Q: How does a small protein grip a site where flexible, positively charged lysines sit among nonpolar side chains? It has to accommodate charges that favor water while covering surfaces that avoid it. The target here is Immunity protein 50 from Pseudomonas, and the design is a 63-residue minibinder.

The target sequence is: MWTSAISNKKQWTSIFGETYSPSSMRTSYVMLDGNSICIKLSSKIEQAVPKKWLTKNYNEYAFQLYIVDIENFNVENFNFSGTTTLTIEGKSSDYKITIKFENNCVVTCQAKNISIANITAYNNDGAV

The starting binder is: DPKRIKLNNDDDLPLYYDTETGKFFLDLDDDDDGDYTYFTEEEALEFLASNGEVDLFDEVINQ

In silico complex, binder last:
């Protein structure tokens, strides 16, 4: 599970527990910043979420994923959107990362660090 | 409560500093059970820095 590679893991595990990874995600955007990228991802709220989120009937959460100090960045079928899956292999300073988007878009790279930021929950249907 | 300082702007995932104990904690429940998730100083800094919210952290670590 890719969440094991998060360098600031306490931010994730304090909210979701130690064994949670999202079953599916969606990409809102990918931002390129020098030799790093930031991906805005969202997922449906599943089991093992904070009680405050349940009290407010939130159904979705979003976060930013930072992939830092990237080498050998390759893109097949450029399309950084839609349903997203993430595979991370290796260890700190030597991760091999595969990101699959819709329309057979596949990103592969090597990176030194994975971190997350800005975990936020909300109601996706907008009518609330 | 003047004894705890809210370090971030998220009311749903509030991170506090307890001025009496010097401990950082995340309050995820509406319950008053004191069942908090405690962070070390380094973990709290990582949490706040990743979100761009370190101003109050720097102020409370004025010692």
């Amino acid at each position: 599970m890719w969440t094991s590679a998060i360098s600031n893991k306490k931010q994730w595990t304090s909210i979701f527990g130690e064994t949670y990874s999202p079953s599916s995600m969606r990409t809102s955007y990918v931002m390129l910043d020098g030799n790093s990228i930031c991906i805005k991802l969202s997922s449906k709220i599943e089991q093992a979420v904070p009680k405050k989120w349940l009290t407010k009937n939130y159904n979705e959460y979003a976060f930013q994923l930072y992939i830092v100090d990237i080498e050998n960045f390759n893109v097949e079928n450029f399309n950084f959107s839609g349903t997203t899956t993430l595979t991370i292999e290796g260890k700190s300073s030597d991760y091999k990362i595969t990101i699959k988007f819709e329309n057979n878009c596949v990103v592969t790279c090597q990176a030194k660090n994975i971190s997350i930021a800005n975990i936020t929950a909300y109601n996706n249907d907008g009518a609330v | 409560d003047p004894k705890r300082i809210k370090l971030n702007n998220d009311d749903d995932l509030p991170l506090y500093y307890d001025t009496e104990t010097g401990k950082f904690f995340l309050d995820l429940d509406d319950d008053d059970d004191g069942d908090y998730t405690y962070f070390t100083e380094e973990e709290a800094l990582e949490f706040l820095a990743s979100n761009g919210e370190v101003d109050l952290f720097d102020e409370v670590i004025n010692q």

A: All the structures and binding effects here are computed rather than measured, so they may be mistaken. Each trial mutates the current lead, meaning the best binder so far, and is judged against it.

Q: What comes of changing the binder's Asp31 to Glu and Asp58 to Glu?

A: Predicted binding is essentially unchanged, so the starting design stays. Loop residue 31 forms a salt bridge with target Lys51 at either length, and residue 58, in the second helix, has no lasting contact in either form.

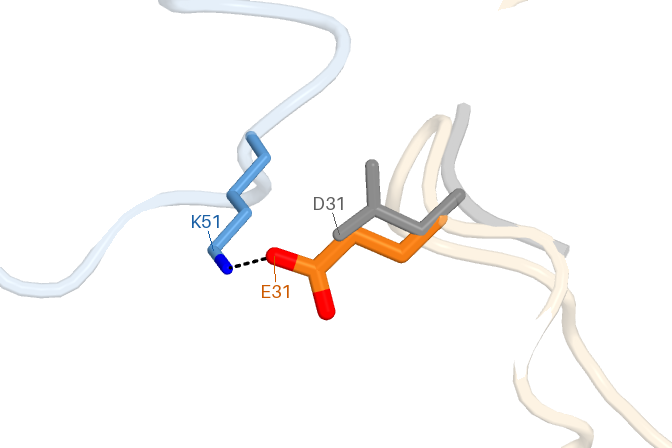
Asp31 to Glu is shown beside target Lys51, with the old side chain gray, the new one orange and the target blue. Here and below, any dashes link polar atoms that lie close in one sampled model; the text counts only contacts that most of the models share.

Q: What about Leu13 to Trp with Glu43 to Tyr?

A: The pair is predicted to impair binding severely. In the current lead, loop residue Leu13 rests against target Ile15 and Trp53, while Glu43, in the first helix, forms a salt bridge with target Lys10. The variant cannot be placed reliably on the target, so crowding and lost charge are only possible explanations.

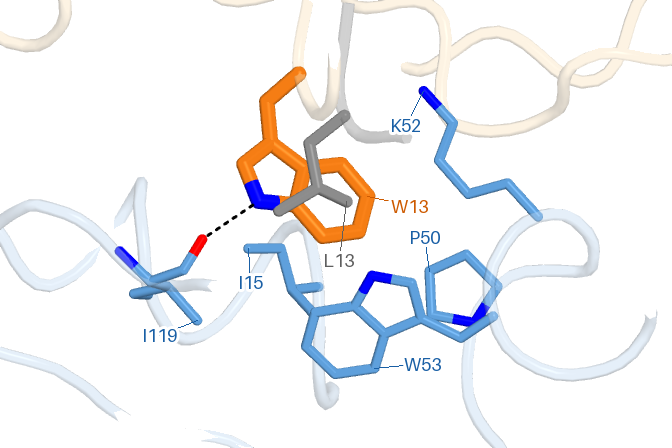
Leu13 to Trp is shown with target Ile15, Pro50, Lys52, Trp53 and Ile119.

Q: And Asp30 to Gln with Glu43 to Tyr?

A: This too is predicted to impair binding greatly. Loop residue Asp30 starts out hydrogen-bonded to target Thr55, but the variant's contacts are too uncertain to describe. Tyr43 is common to this trial and the previous one, which casts suspicion on it without isolating it.

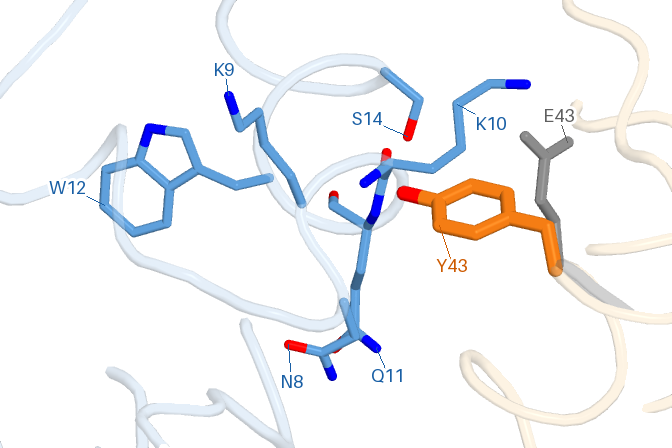
Glu43 to Tyr is overlaid on the earlier design's pose, near target Asn8, Lys10, Gln11 and Ser14.

Q: How do Phe39 to Trp and Ser50 to Gly fare?

A: They are predicted to improve binding, and both enter the current lead. Loop residue Phe39 lies against target Lys10 and Ser14. Trp keeps those contacts, reaches target Gln11 and hydrogen-bonds to Ser14, plausibly because it offers a broader ring with an NH donor.

In the first helix, Gly50 gives up serine's hydrogen bond to target Gln11 and contact with Ala117, and its backbone bonds to target Asn118. Elsewhere, binder Asp12 gains a backbone hydrogen bond to target Trp53, and binder Leu13 reaches target Ile119. Either mutation could be responsible for the improvement.

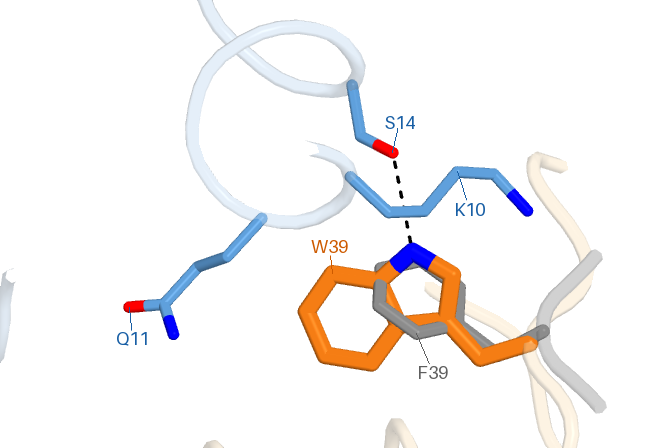
Phe39 to Trp is shown with target Lys10, Gln11 and Ser14.

Q: What happens with Leu28 to Phe and Phe47 to Ala?

A: Predicted binding is sharply impaired. Loop residue 28 still touches target Pro50 and adds Ser14 and Ile15, while its backbone hydrogen bond moves from target Lys51 to Lys52. In the first helix, Ala47 hardly reaches target Gln11, where the ring used to rest, and binder residues 12 to 14 lose contacts. The added ring may displace the binder, or the removed one may leave a gap.

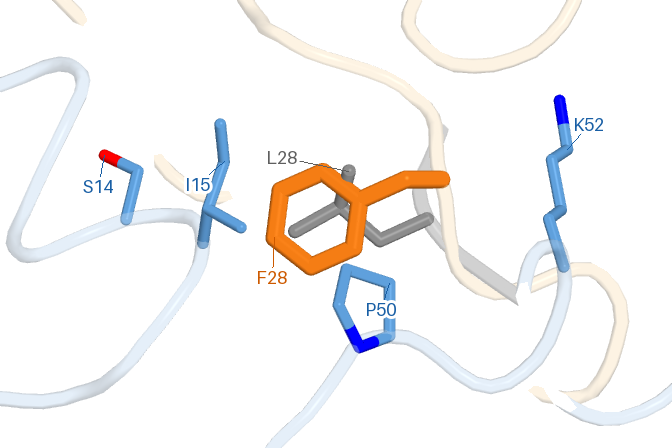
Leu28 to Phe is shown with target Ser14, Ile15, Pro50 and Lys52.

Q: What does Asp30 to Glu do alone?

A: It leaves predicted binding about the same and is not kept. In the current lead, Asp30 forms a salt bridge with target Lys52, whereas Glu simply lies against that lysine. This particular bridge may therefore contribute little.

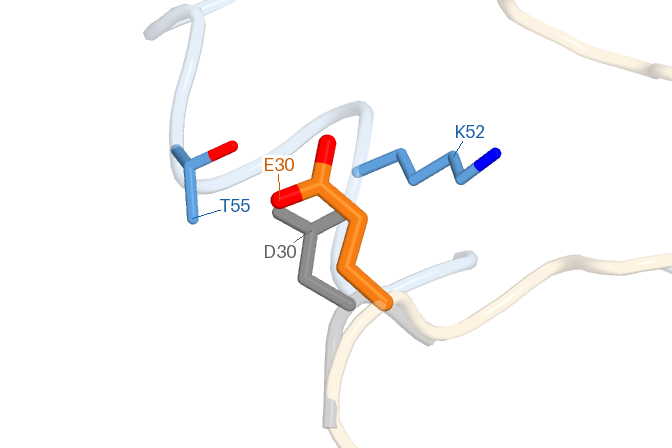
Asp30 to Glu is shown with target Lys52 and Thr55.

Q: And its neighbor, Asp29 to Gly?

A: That mutation is predicted to improve binding and is carried forward. Asp29 leans on target Lys51, while Gly only grazes target Lys52. Binder Asp30 also loses its salt bridge, and binder Tyr38 its backbone hydrogen bond to target Lys10. These losses do not explain the gain, though glycine may let the loop bend more comfortably or ease repulsion within a run of aspartates.

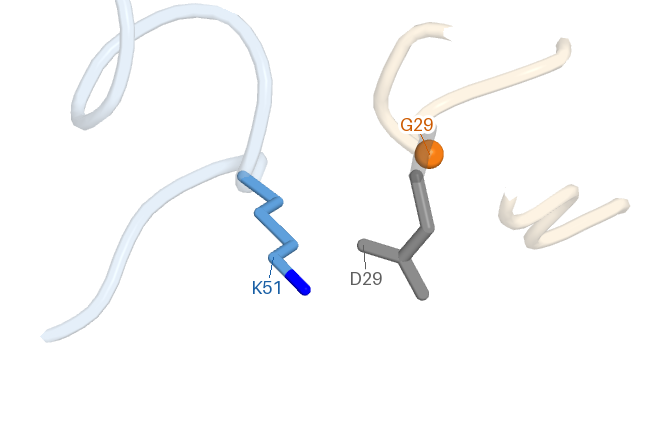
Asp29 to Gly is shown with target Lys51.

Q: What follows from Leu13 to Asn?

A: The prediction is that it impairs binding severely. Leucine touches target Ile15, Trp53 and Ile119, but asparagine retains only Trp53, with a new hydrogen bond. Binder Asp12 also loses its backbone bond to that tryptophan. A polar amide apparently makes a poor substitute for hydrocarbon in this nonpolar patch, even when it finds a partner.

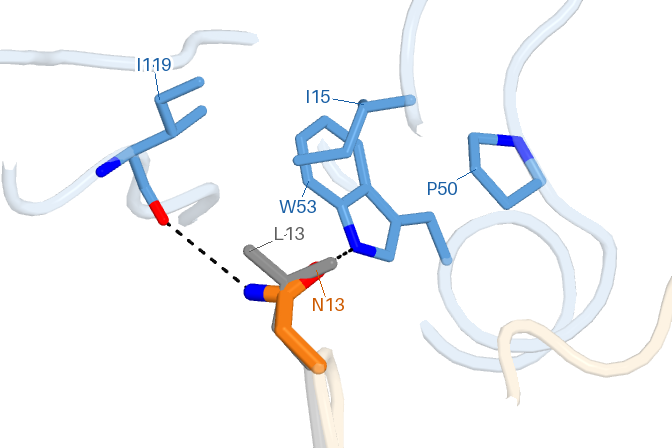
Leu13 to Asn is shown with target Ile15, Pro50, Trp53 and Ile119.

Q: How about Glu20 to Lys with Asp30 to Glu?

A: Together they are predicted to impair binding. Loop residue 20 has no stable target contact either way. Residue 30 trades packing against target Lys51 for a backbone hydrogen bond to it, and binder Pro14 leaves target Lys52. Since Glu30 is neutral in an earlier trial, the charge reversal may be unfavorable toward this lysine-rich site, but the loop now carries Gly29, so the comparison is imperfect.

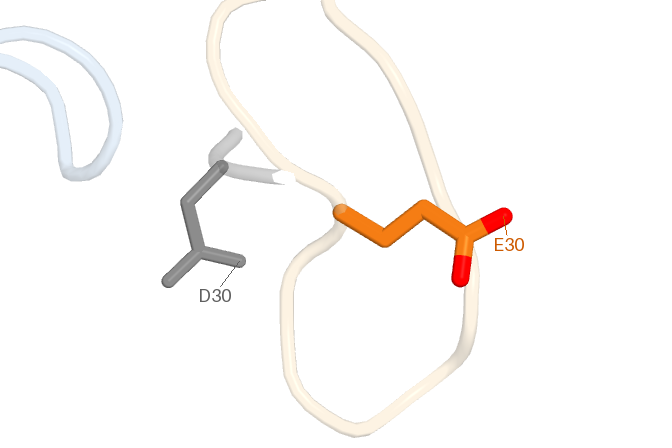
Asp30 to Glu is shown with the old binder overlaid on the new pose and no target residue near enough to draw.

Q: What if Leu13 to Asn comes with Asp33 to Glu?

A: Binding is predicted to be greatly impaired. Asn13 again bonds to target Trp53 while losing Ile15 and Ile119, and loop residue 33 loses its salt bridge with target Lys51. Given its effect alone, Asn13 could account for the result.

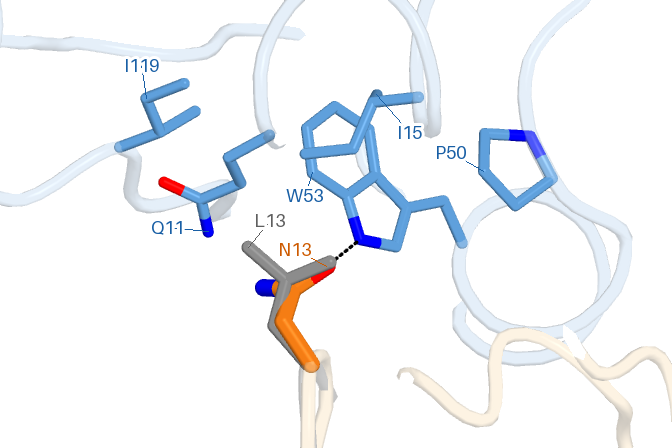
Leu13 to Asn is shown with target Gln11, Ile15, Pro50, Trp53 and Ile119.

Q: What is the effect of Glu43 to Asp?

A: It is predicted to impair binding. Both acids touch target Lys10, and binder Leu28 gains a backbone hydrogen bond with target Lys52, so the contacts offer no clear reason. Aspartate's shorter reach or weaker tendency to form helices may matter.

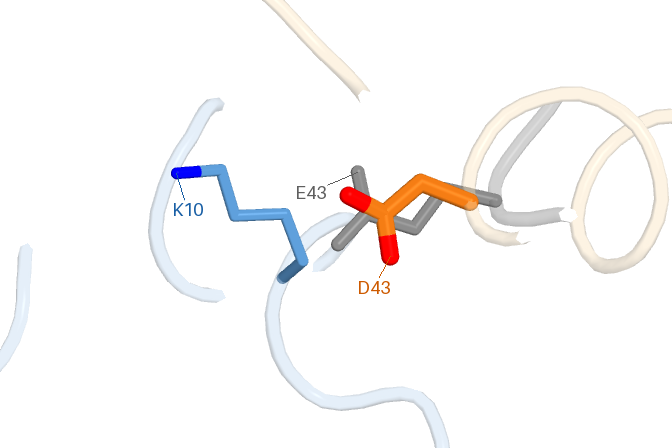
Glu43 to Asp is shown with target Lys10.

Q: And Leu28 to Glu with Tyr38 to Gln?

A: These mutations are expected to impair binding heavily. Glu28 keeps the backbone bond with target Lys51 but no longer covers target Pro50, and binder Leu13 loses target Trp53 and Ile119. In the fourth strand, residue 38 goes from brushing target Lys10 to making a backbone hydrogen bond with it. A carboxylate probably suits the proline ring poorly, although the missing tyrosine may contribute.

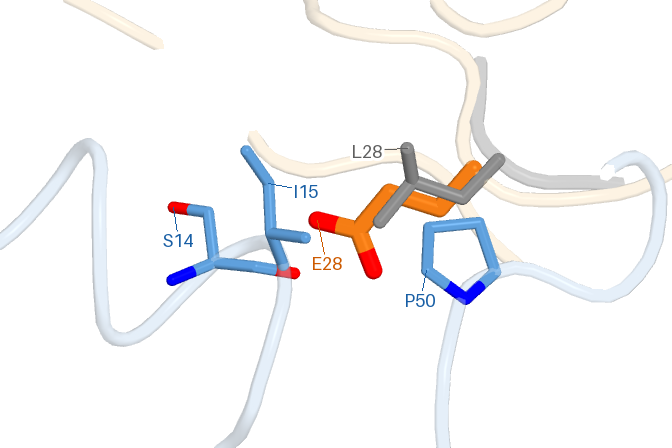
Leu28 to Glu is shown with target Ser14, Ile15 and Pro50.

Q: Where do Leu28 to Ile and Gly50 to Val leave the design?

A: They impair predicted binding. Ile28 preserves leucine's contacts with target Pro50 and Lys51. Val50 touches target Ala117 but loses the backbone bond to target Asn118, and contacts around binder Leu13 rearrange. Both new side chains branch close to the backbone, and either could shift the fit.

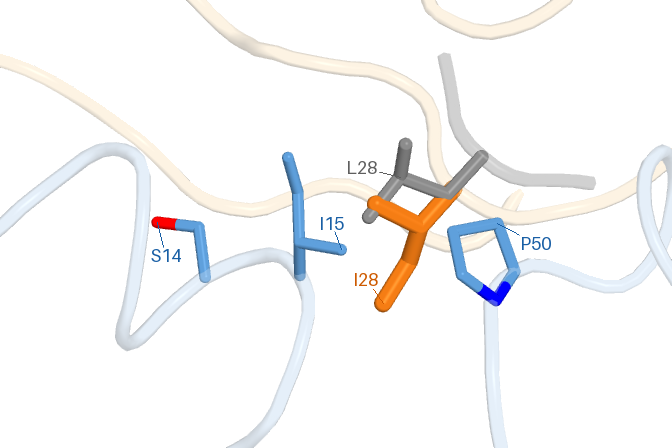
Leu28 to Ile is shown with target Ser14, Ile15 and Pro50.

Q: What about Leu13 to Ile with Asp33 to Ala?

A: This pair is predicted to impair binding. Ile13 still meets target Ile15, Trp53 and Ile119, while Ala33 cannot keep the salt bridge with target Lys51. The cost could lie in isoleucine's different shape or in the loss of negative charge.

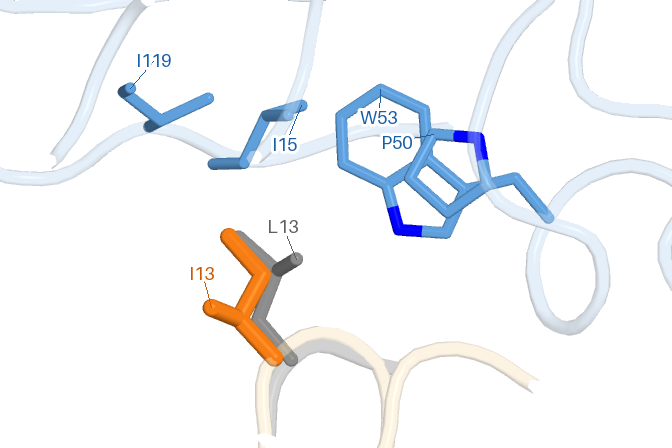
Leu13 to Ile is shown with target Ile15, Pro50, Trp53 and Ile119.

Q: And Leu13 to Met with Pro14 to Tyr?

A: Severely impaired binding is the prediction. In the current lead, Leu13 occupies the nonpolar patch and Pro14 lies against target Lys52, but no dependable arrangement emerges for the variant. Replacing a rigid proline while lengthening its neighbor might disorganize the loop.

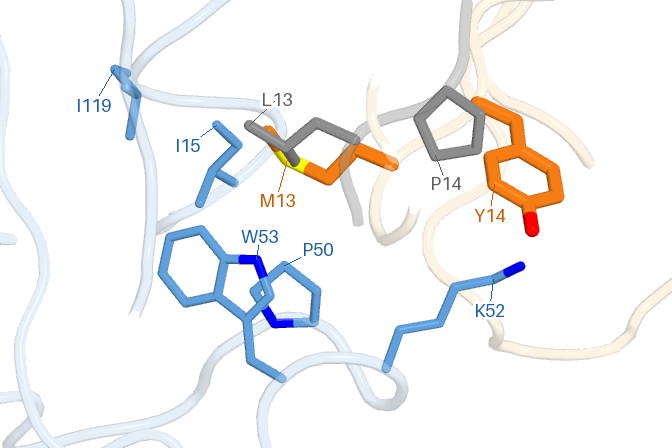
Leu13 to Met and Pro14 to Tyr are shown with target Ile15, Pro50, Lys52, Trp53 and Ile119.

Q: How do Lys6 to Gln and Asp33 to Glu fare?

A: They are predicted to improve binding, and both join the current lead. Residue 6, in the first strand, has no persistent target contact before or after, and Glu33 gives up the salt bridge with target Lys51. Binder Leu13 shifts from target Trp53 and Ile119 to Pro50, and binder Leu28 gains target Val49. Binder Asp12 settles against target Lys56 but loses its backbone bond to target Trp53. Removing a positive charge may help near so many lysines, but neither mutation can be credited alone.

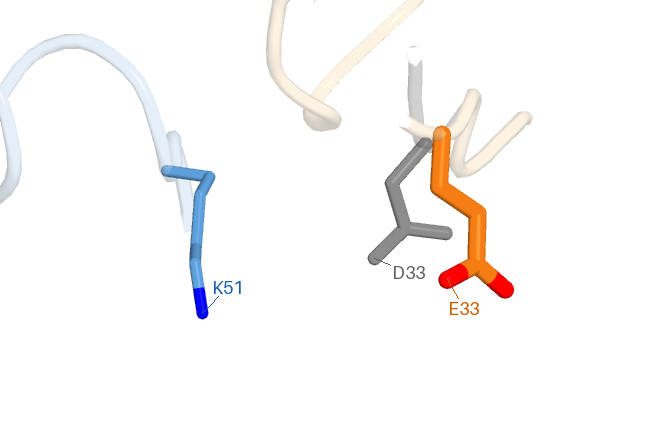
Asp33 to Glu is shown with target Lys51.

Q: What comes of Gly29 to Ser with Asn51 to Asp?

A: The combination is predicted to impair binding greatly. Ser29, like glycine, scarcely meets the target. In the first helix, Asp51 keeps the hydrogen bond to the backbone of target Asn118 but stops packing against that residue. Binder Leu13 also loses target Pro50, and binder Leu28 loses target Val49. The loop may need glycine's freedom, or position 51 may need a neutral amide.

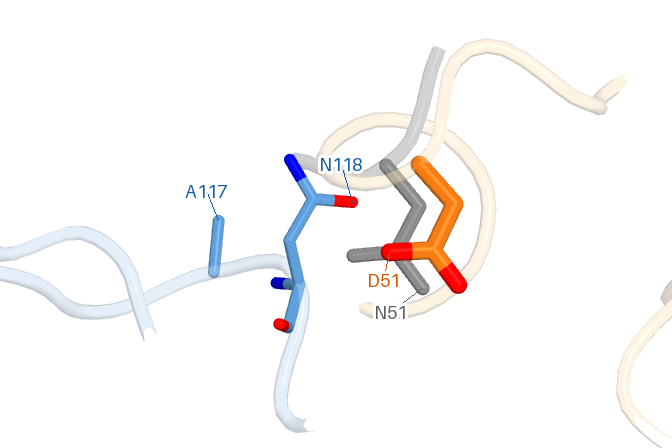
Asn51 to Asp is shown with target Ala117 and Asn118.

Q: Which design is best overall?

A: It carries Lys6 to Gln, Asp29 to Gly, Asp33 to Glu, Phe39 to Trp and Ser50 to Gly. Together these are predicted to improve binding greatly over the start, and the interface is modelled with confidence.

Its sequence is: DPKRIQLNNDDDLPLYYDTETGKFFLDLGDDDEGDYTYWTEEEALEFLAGNGEVDLFDEVINQ

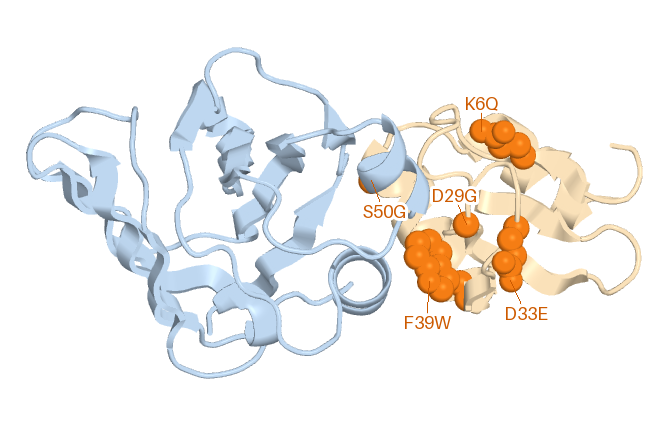
The whole final complex is shown with the target pale blue, the binder pale orange and the side chains that differ from the start as orange spheres.

Q: What does this target want from a binder?

A: The predictions favor leucines at binder positions 13 and 28, covering target Ile15, Val49 and Pro50. They also favor aromatic rings, with binder Trp39 against target Lys10, Gln11 and Ser14, and binder Phe47 against that same glutamine. Among polar residues, binder Asp12 pairs with target Lys56 and Tyr58, binder Glu43 lies along target Lys10, and binder Asn51 bonds to target Asn118. Glycine suits binder position 29 and, alongside Trp39, position 50. The evidence is most direct for binder positions 13, 29 and 43, since the others change only in pairs and Asp12 is never varied.

The predictions argue against a polar amide at binder position 13 or a shorter acid at 43. More tentatively, they disfavor aromatic bulk at 13, 14, 28 or 43, acids at 28 or 51, and added positive charge. Overall they favor an acidic binder with well-fitted nonpolar contacts, for which individual salt bridges from positions 30 and 33 appear dispensable.